Interviewer: The starting design is an 89-residue minibinder against a helix-turn-helix protein from Bacteroidota, possibly one domain of it.

Target: MFFFNIESISEIKKDLGLLTRKMRKSAKISQDDLAVKLNLSRITIQNVEAGKNFNIDTLLLIWQHFNELDALSRFLREKIDDYDNFKSLY

Starting binder: SFEELWNEVLQVIDRFLGERAYDFAANVGLDYRRAIREARERGDEAEAERILQEGIAALEALLEIAREAAESPENPEEADAEFIARVSQ

Predicted complex (target, then binder):
Amino acid sequence: MFFFNIESISEIKKDLGLLTRKMRKSAKISQDDLAVKLNLSRITIQNVEAGKNFNIDTLLLIWQHFNELDALSRFLREKIDDYDNFKSLY
Amino acid sequence: SFEELWNEVLQVIDRFLGERAYDFAANVGLDYRRAIREARERGDEAEAERILQEGIAALEALLEIAREAAESPENPEEADAEFIARVSQ
Repeated sequence: MFFFNIESISEIKKDLGLLTRKMRKSAKISQDDLAVKLNLSRITIQNVEAGKNFNIDTLLLIWQHFNELDALSRFLREKIDDYDNFKSLY
Repeated sequence: SFEELWNEVLQVIDRFLGERAYDFAANVGLDYRRAIREARERGDEAEAERILQEGIAALEALLEIAREAAESPENPEEADAEFIARVSQ
């Protein structure tokens, strides 16, 4: 055990929203433009970016649009492997 | 706490102001969070605490400015511009 992390759910949602907003701003498109592209409402995009209550599928759809799922997938696989490696020591 | 205060600032801005104010407040919080983390990583807890208190004061000032801009009867675009004008002083 390494680092105890006491981050709240709201802190994680805020960071997910801020990262999602940076993806859109980097692509230089408006919330309205993104909503049209994904067949979502602008309010749905706004709620994700503000870290409010949102469907995980919505977050992943936006991240897929910006080609950001690869890094997330690698992180998840690494964490899964971490648990397998700990277990294999016994 | 810093993170809760930062979130409250962003929530007020998201509801009543616009993207320019939101980007400003988001970056202020990100800059302070990074500075606090870097001080703690080098073991300088006194510096980390000093930066934390500066960040809290900055976010409290932004919250006051955001709330005052949101009280205007004008539209969110004007409230956003008023916020930006005040933080640029």

How does it sit?

Designer: On binder helix 1, E3, W6 and L10 gather around target K14, while D14 reaches target Q46, A50 and K52. On helix 2, E19 and D23 pair with target R21 and K25, Y22 rests against target R21, and R33 pairs with target D15. All structures and outcomes here come from a prediction model's assessment of the interface, with nothing measured in a lab.

Interviewer: The first trial changes the binder from Q to L at position 11 and F to Y at position 24. Neither old residue has a steady target contact. What happens?

Designer: Computed binding goes up, and both edits are carried forward. The pose shifts: L11 lies against target Q46 and A50, L10 also meets that alanine, and N7 hydrogen-bonds to target K14. Y24 finds no partner. Leucine plausibly extends a small nonpolar patch, though neither edit is tested alone.

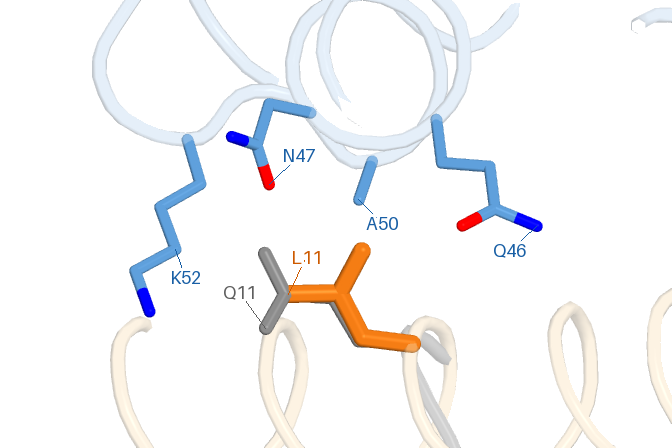
Q to L at position 11 near target Q46, N47, A50 and K52, old binder overlaid on the new pose; the old side chain is gray, the new orange and target residues blue. Each close-up shows one of several predicted models, with close polar atoms joined by dashes; the text follows the consensus of the predictions, so the two can differ.

Interviewer: What about R to V at position 40 and E to M at position 49? R40 forms a salt bridge with target E7, while binder E49 has no regular partner.

Designer: The pair is predicted to weaken binding and is dropped. V40 and I36 touch target F4, and M49 touches target F2. These greasy contacts may not repay losing the salt bridge, L10's contact with target A50 and Y22's hydrogen bond to the target backbone.

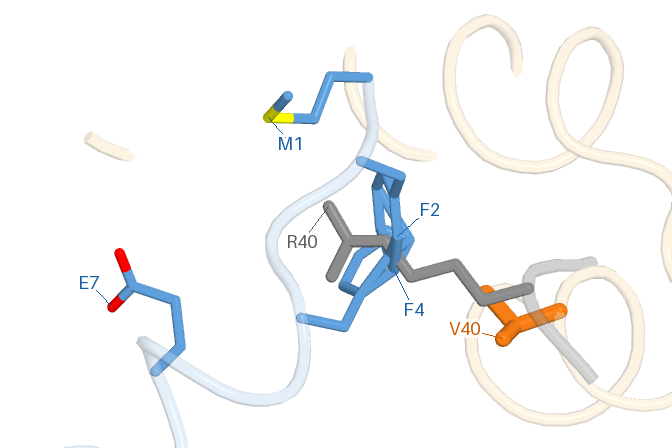
R to V at position 40, with target M1, F2, F4 and E7.

Interviewer: And L to R at position 11 with Y to W at position 22? L11 covers target Q46 and A50; Y22 meets target R21 and the backbone of target E49.

Designer: That is predicted to be very damaging, and the binder cannot be placed reliably. A charge on the nonpolar patch or an oversized ring could be responsible.

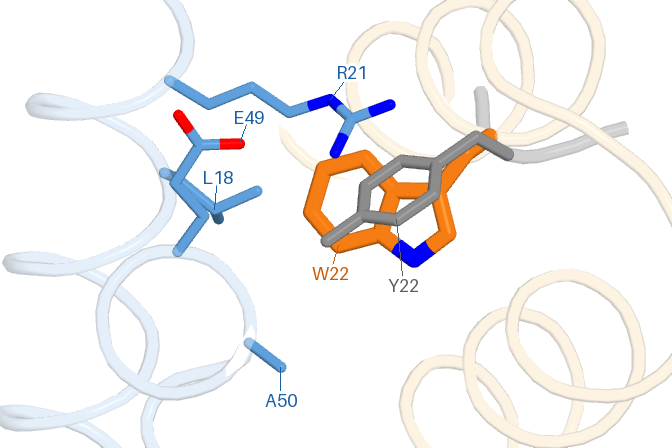
Y to W at position 22, with target L18, R21, E49 and A50.

Interviewer: Next come R to Q at position 33, I to L at position 36 and R to E at position 37. R33 holds target E11 and D15, I36 has no steady contact, and R37 grazes target E11.

Designer: Computed binding goes down sharply. The binder sits differently, with Q33 and L36 unengaged and E37 just brushing target N53. Removing two positive charges and adding a negative one probably spoils the match to this acidic patch.

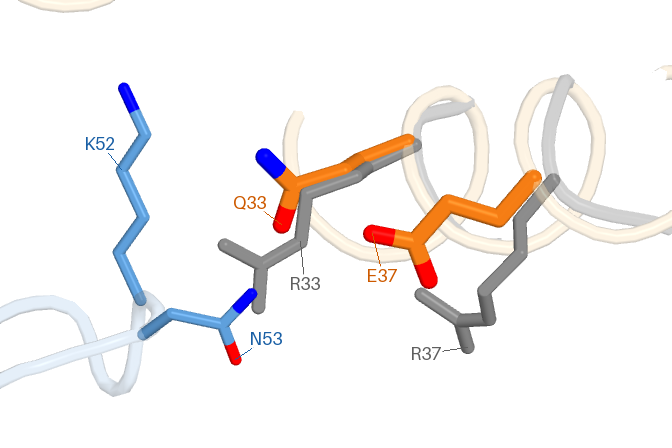
R to Q at position 33 and R to E at position 37, with target K52 and N53, old binder overlaid on the new pose.

Interviewer: How about E to H at position 3, R to T at position 15 and E to V at position 45? E3 touches target S10, R15 skims target Q46, and E45 has no lasting contact.

Designer: This is predicted to be advantageous, so all three join the best design so far. The new residues keep much the same contacts, while D14 gains a backbone hydrogen bond with target R42. Removing an acid near target E11 may help, but the contacts don't single out a cause.

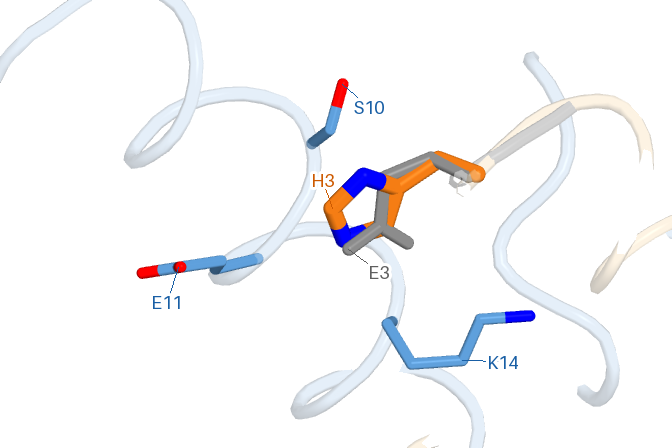
E to H at position 3, with target S10, E11 and K14.

Interviewer: From there, take N to E at position 7 and R to Y at position 40. N7 hydrogen-bonds to target K14, and R40 now lacks a steady partner.

Designer: It scores below the best design so far. Binder E7 lies against target K52, Y40 meets target F3 and F4, and L10 leaves target A50. An acid might seem ideal for target K14, yet no salt bridge appears, so the shorter asparagine may simply fit better.

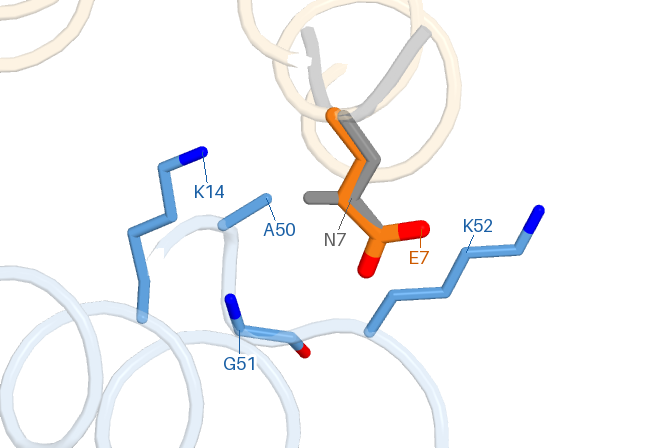
N to E at position 7, with target K14, A50, G51 and K52.

Interviewer: What of H to E at position 3, which touches target S10, plus R to L at position 40, which is unengaged?

Designer: That is expected to hurt. E3 still touches target S10, and L40 only grazes target F4. Restoring negative charge near target E11 is one possible cost.

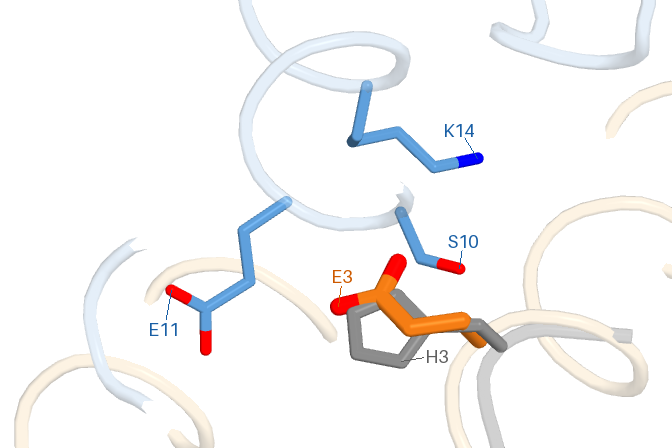
H to E at position 3, with target S10, E11 and K14.

Interviewer: And L to M at position 30 with R to K at position 40? Of these, only L30 has a contact, with target L18.

Designer: Computed binding goes down. M30 still meets target L18, and K40 stays free. Both edits conserve the chemistry, and the contacts don't explain the loss.

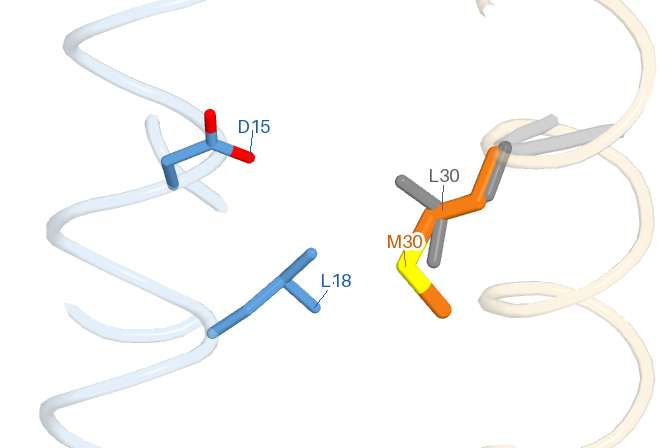
L to M at position 30, with target D15 and L18.

Interviewer: Consider H to E at position 3, L to S at position 11 and L to K at position 30. H3 touches target S10, L11 target Q46 and A50, and L30 target L18.

Designer: Together they are predicted to weaken binding greatly, and no trustworthy pose emerges. Making both leucines polar probably strips nonpolar packing from both helices.

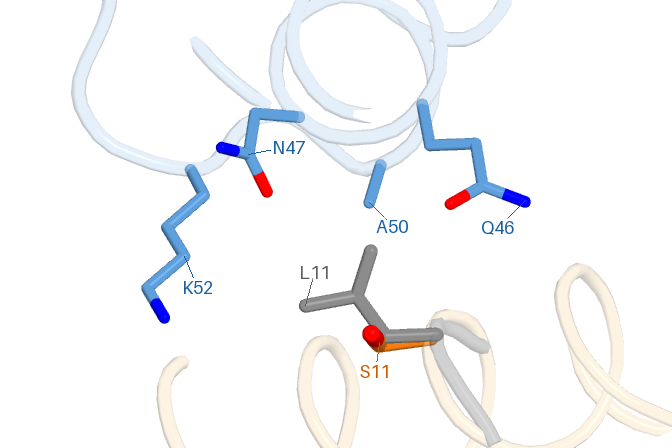
L to S at position 11, overlaid on the earlier pose, with target Q46, N47, A50 and K52.

Interviewer: What about W to D at position 6, L to T at position 30 and R to Y at position 33? W6 lies against target K14, L30 against target L18, and R33 holds target E11 and D15.

Designer: That scores far below the best design so far, with the placement uncertain. Two packing side chains shrink and a salt-bridging charge disappears; any of these could matter.

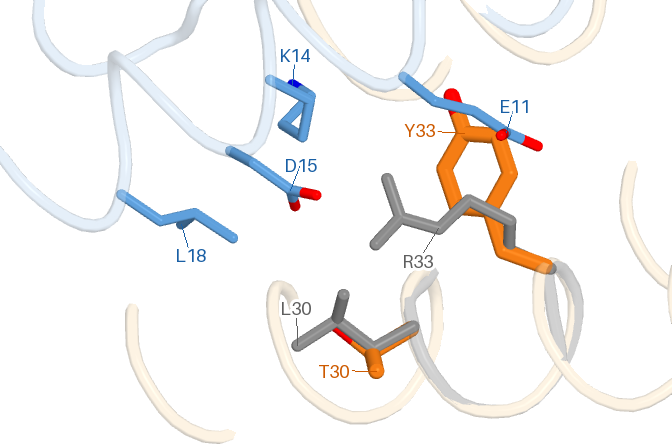
R to Y at position 33 and L to T at position 30, overlaid on the earlier pose, with target E11, K14, D15 and L18.

Interviewer: Then L to E at position 11, E to L at position 19 and R to F at position 37? L11 covers target Q46 and A50, E19 pairs with target R21 and K25, and R37 now pairs with target E11.

Designer: These are expected to hurt badly, leaving no dependable pose. The likely trouble is charge where packing is needed, and nonpolar groups where the target offers charges.

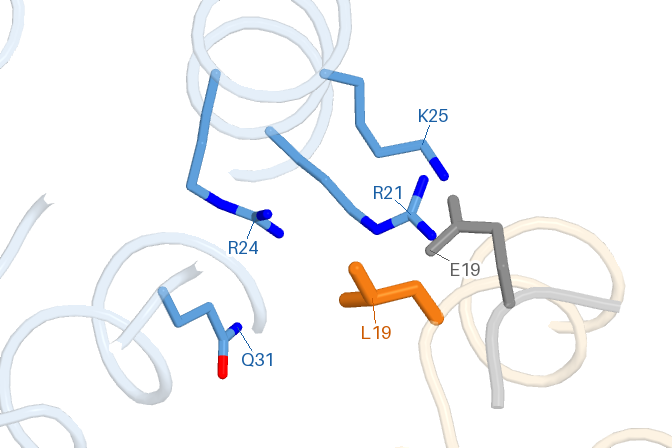
E to L at position 19, with target R21, R24, K25 and Q31.

Interviewer: Suppose E to W at position 19 and R to P at position 33. E19 bridges to target R21 and K25, and R33 to target D15.

Designer: Computed binding goes down steeply, and the arrangement is unresolved. Neither replacement can form a salt bridge, and proline may also disrupt helix 2.

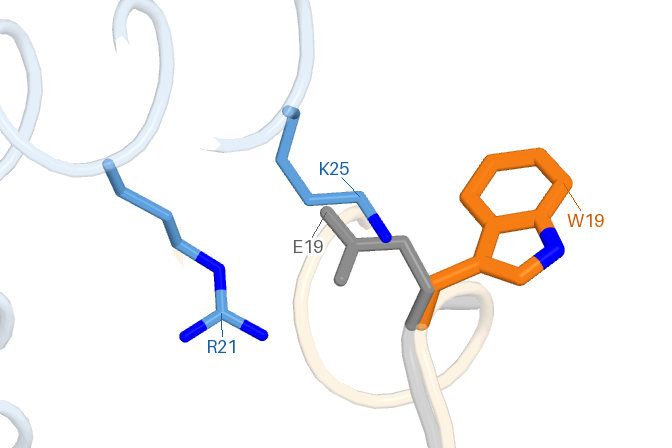
E to W at position 19, overlaid on the earlier pose, with target R21 and K25.

Interviewer: How do N to D at position 7 and L to W at position 10 fare? N7 bonds to target K14, and L10 touches target A50.

Designer: They are predicted to be severely damaging, with no convincing placement. Tryptophan may be too bulky here, though aspartate, which lacks asparagine's hydrogen-bond donor, could contribute.

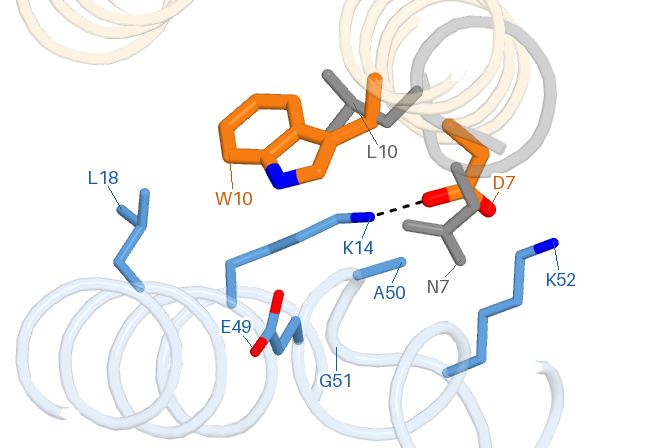
L to W at position 10 and N to D at position 7, with target K14, L18, A50 and K52.

Interviewer: Take H to E at position 3, N to Q at position 7 and E to D at position 74. H3 meets target S10 and N7 target K14, while E74 sits unengaged in a loop.

Designer: The variant scores far below the best design so far. Q7 turns to target K52 and the backbone of target G51, E3 sits close to target E11, and D14 loses target Q46. Repulsion between the acids and a redirected hydrogen bond are plausible causes.

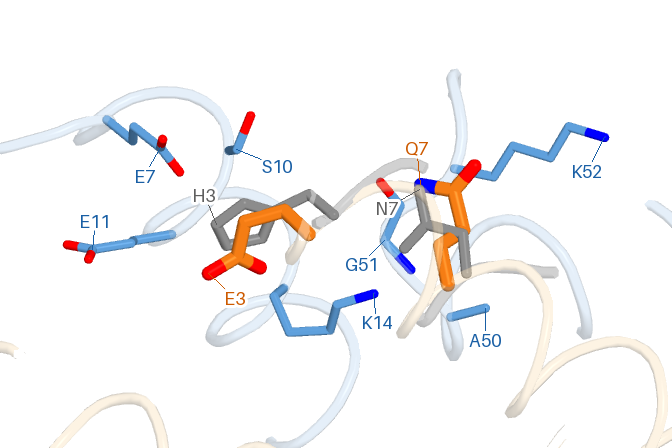
N to Q at position 7 and H to E at position 3, with target S10, E11, K14, G51 and K52.

Interviewer: And Y to N at position 22 with R to L at position 40? Y22 rests on target R21; R40 is free.

Designer: This is predicted to weaken binding markedly, and no reliable pose remains. Asparagine probably cannot replace a broad ring against arginine. L40 also appears in an earlier, milder loss, which points toward position 22 without isolating it.

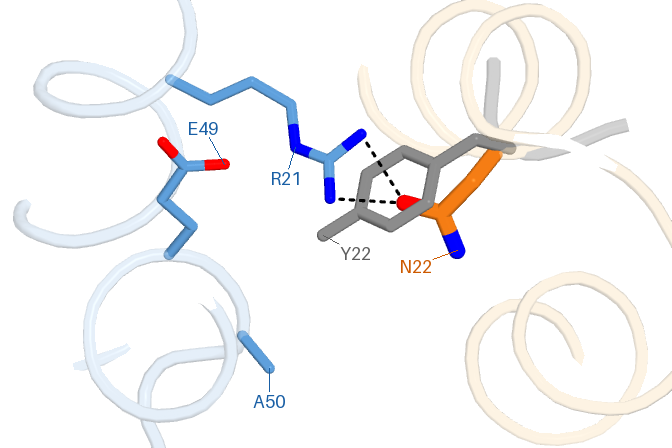
Y to N at position 22, with target R21, E49 and A50.

Interviewer: What about H to E at position 3, N to E at position 7 and R to I at position 40? Only the first two have partners, target S10 and K14.

Designer: Computed binding goes far down. Binder E7 meets target K52, I40 target F4 and W6 target L18, but L10 loses target A50 and D14 loses target Q46. E3 again approaches target E11, so repulsion may compound the disturbed packing.

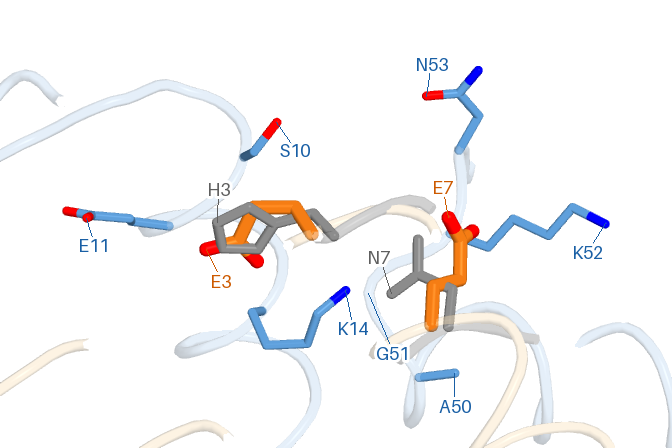
N to E at position 7 and H to E at position 3, with target S10, E11, K14 and K52.

Interviewer: Now E to I at position 19 and Y to E at position 22. Both old residues engage target R21, and E19 also holds target K25.

Designer: The pair is expected to hurt greatly, and the binder has no credible placement. An acid at 22 apparently cannot make up for losing both the original acid and the ring.

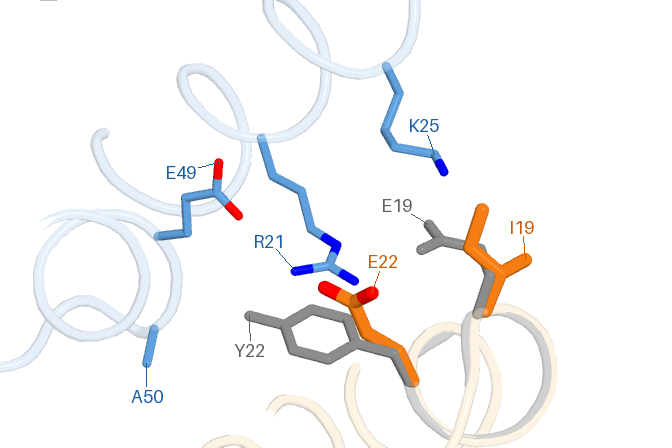
Y to E at position 22 and E to I at position 19, overlaid on the earlier pose, with target R21, K25, E49 and A50.

Interviewer: How about N to W at position 7 and Y to Q at position 22, whose partners are target K14 and R21 respectively?

Designer: That is predicted to be highly damaging, with the pose left in doubt. Every trial replacing Y22 ends this way, suggesting a specific fit for tyrosine, although each includes another edit.

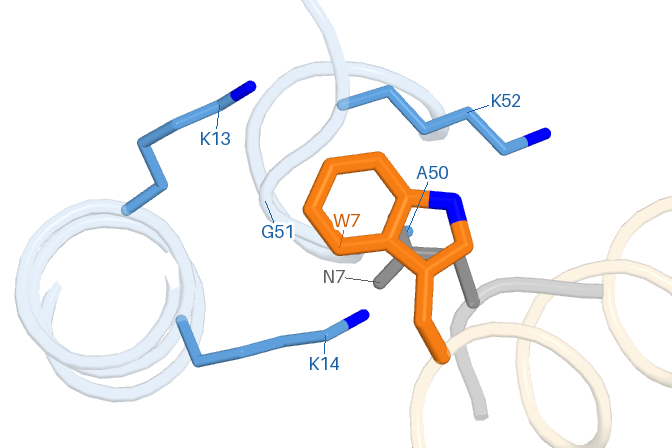
N to W at position 7, with target K13, K14, A50, G51 and K52.

Interviewer: And N to W at position 7 with D to Y at position 14? N7 bonds to target K14, while D14 engages target R21, Q31, R42 and Q46, close to target E49.

Designer: Computed binding goes down heavily. In a shifted pose, W7 lies against target S10 and K14, and Y14 covers target Q46, A50 and K52 and hydrogen-bonds to target N47. L10 and L11 lose their packing. Tyrosine may displace them while sacrificing aspartate's polar network.

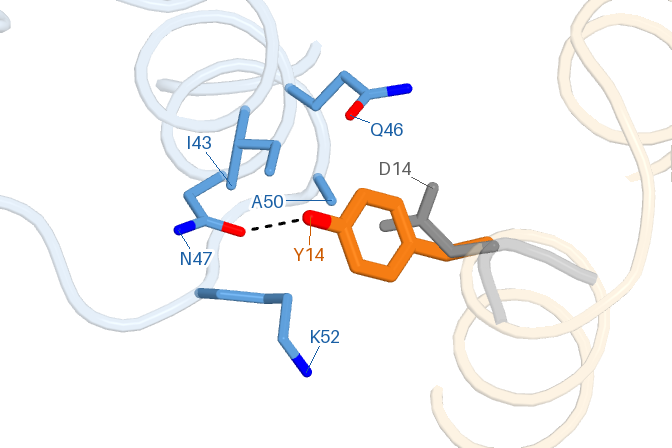
D to Y at position 14, with target I43, Q46, N47, A50 and K52, old binder overlaid on the new pose.

Interviewer: Which design comes out best overall?

Designer: The one from the fifth trial, carrying H3, L11, T15, Y24 and V45. It scores far above the start, with a confidently predicted interface.

Final binder: SFHELWNEVLLVIDTFLGERAYDYAANVGLDYRRAIREARERGDVAEAERILQEGIAALEALLEIAREAAESPENPEEADAEFIARVSQ

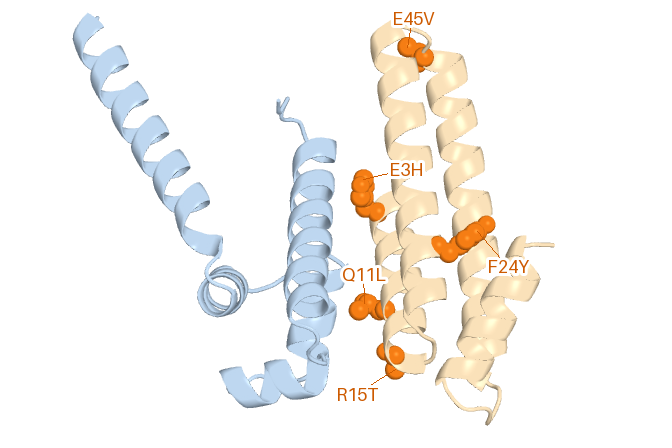
The final complex, with the target pale blue, the binder pale orange and side chains that differ from the start as orange spheres.

Interviewer: What does this target want from a binder?

Designer: Since the edits come in groups, individual preferences are inferred. On helix 1, the predictions favor leucines at 10 and 11 against target A50, tryptophan at 6 and asparagine at 7 on target K14, and aspartate at 14 reaching target R21, Q31 and R42. Histidine seems preferable to an acid at 3.

On helix 2, they favor an acid at 19 for target R21 and K25, tyrosine at 22 against target R21, leucine at 30 on target L18, and arginines at 33 and 37 for target E11 and D15.

They disfavor polar replacements for the leucines, bulky rings at 7, 10 or 14, proline within helix 2, and trading salt bridges for nonpolar side chains. Reaching for the target's N-terminal phenylalanines from position 40 brings no predicted gain in any combination tried.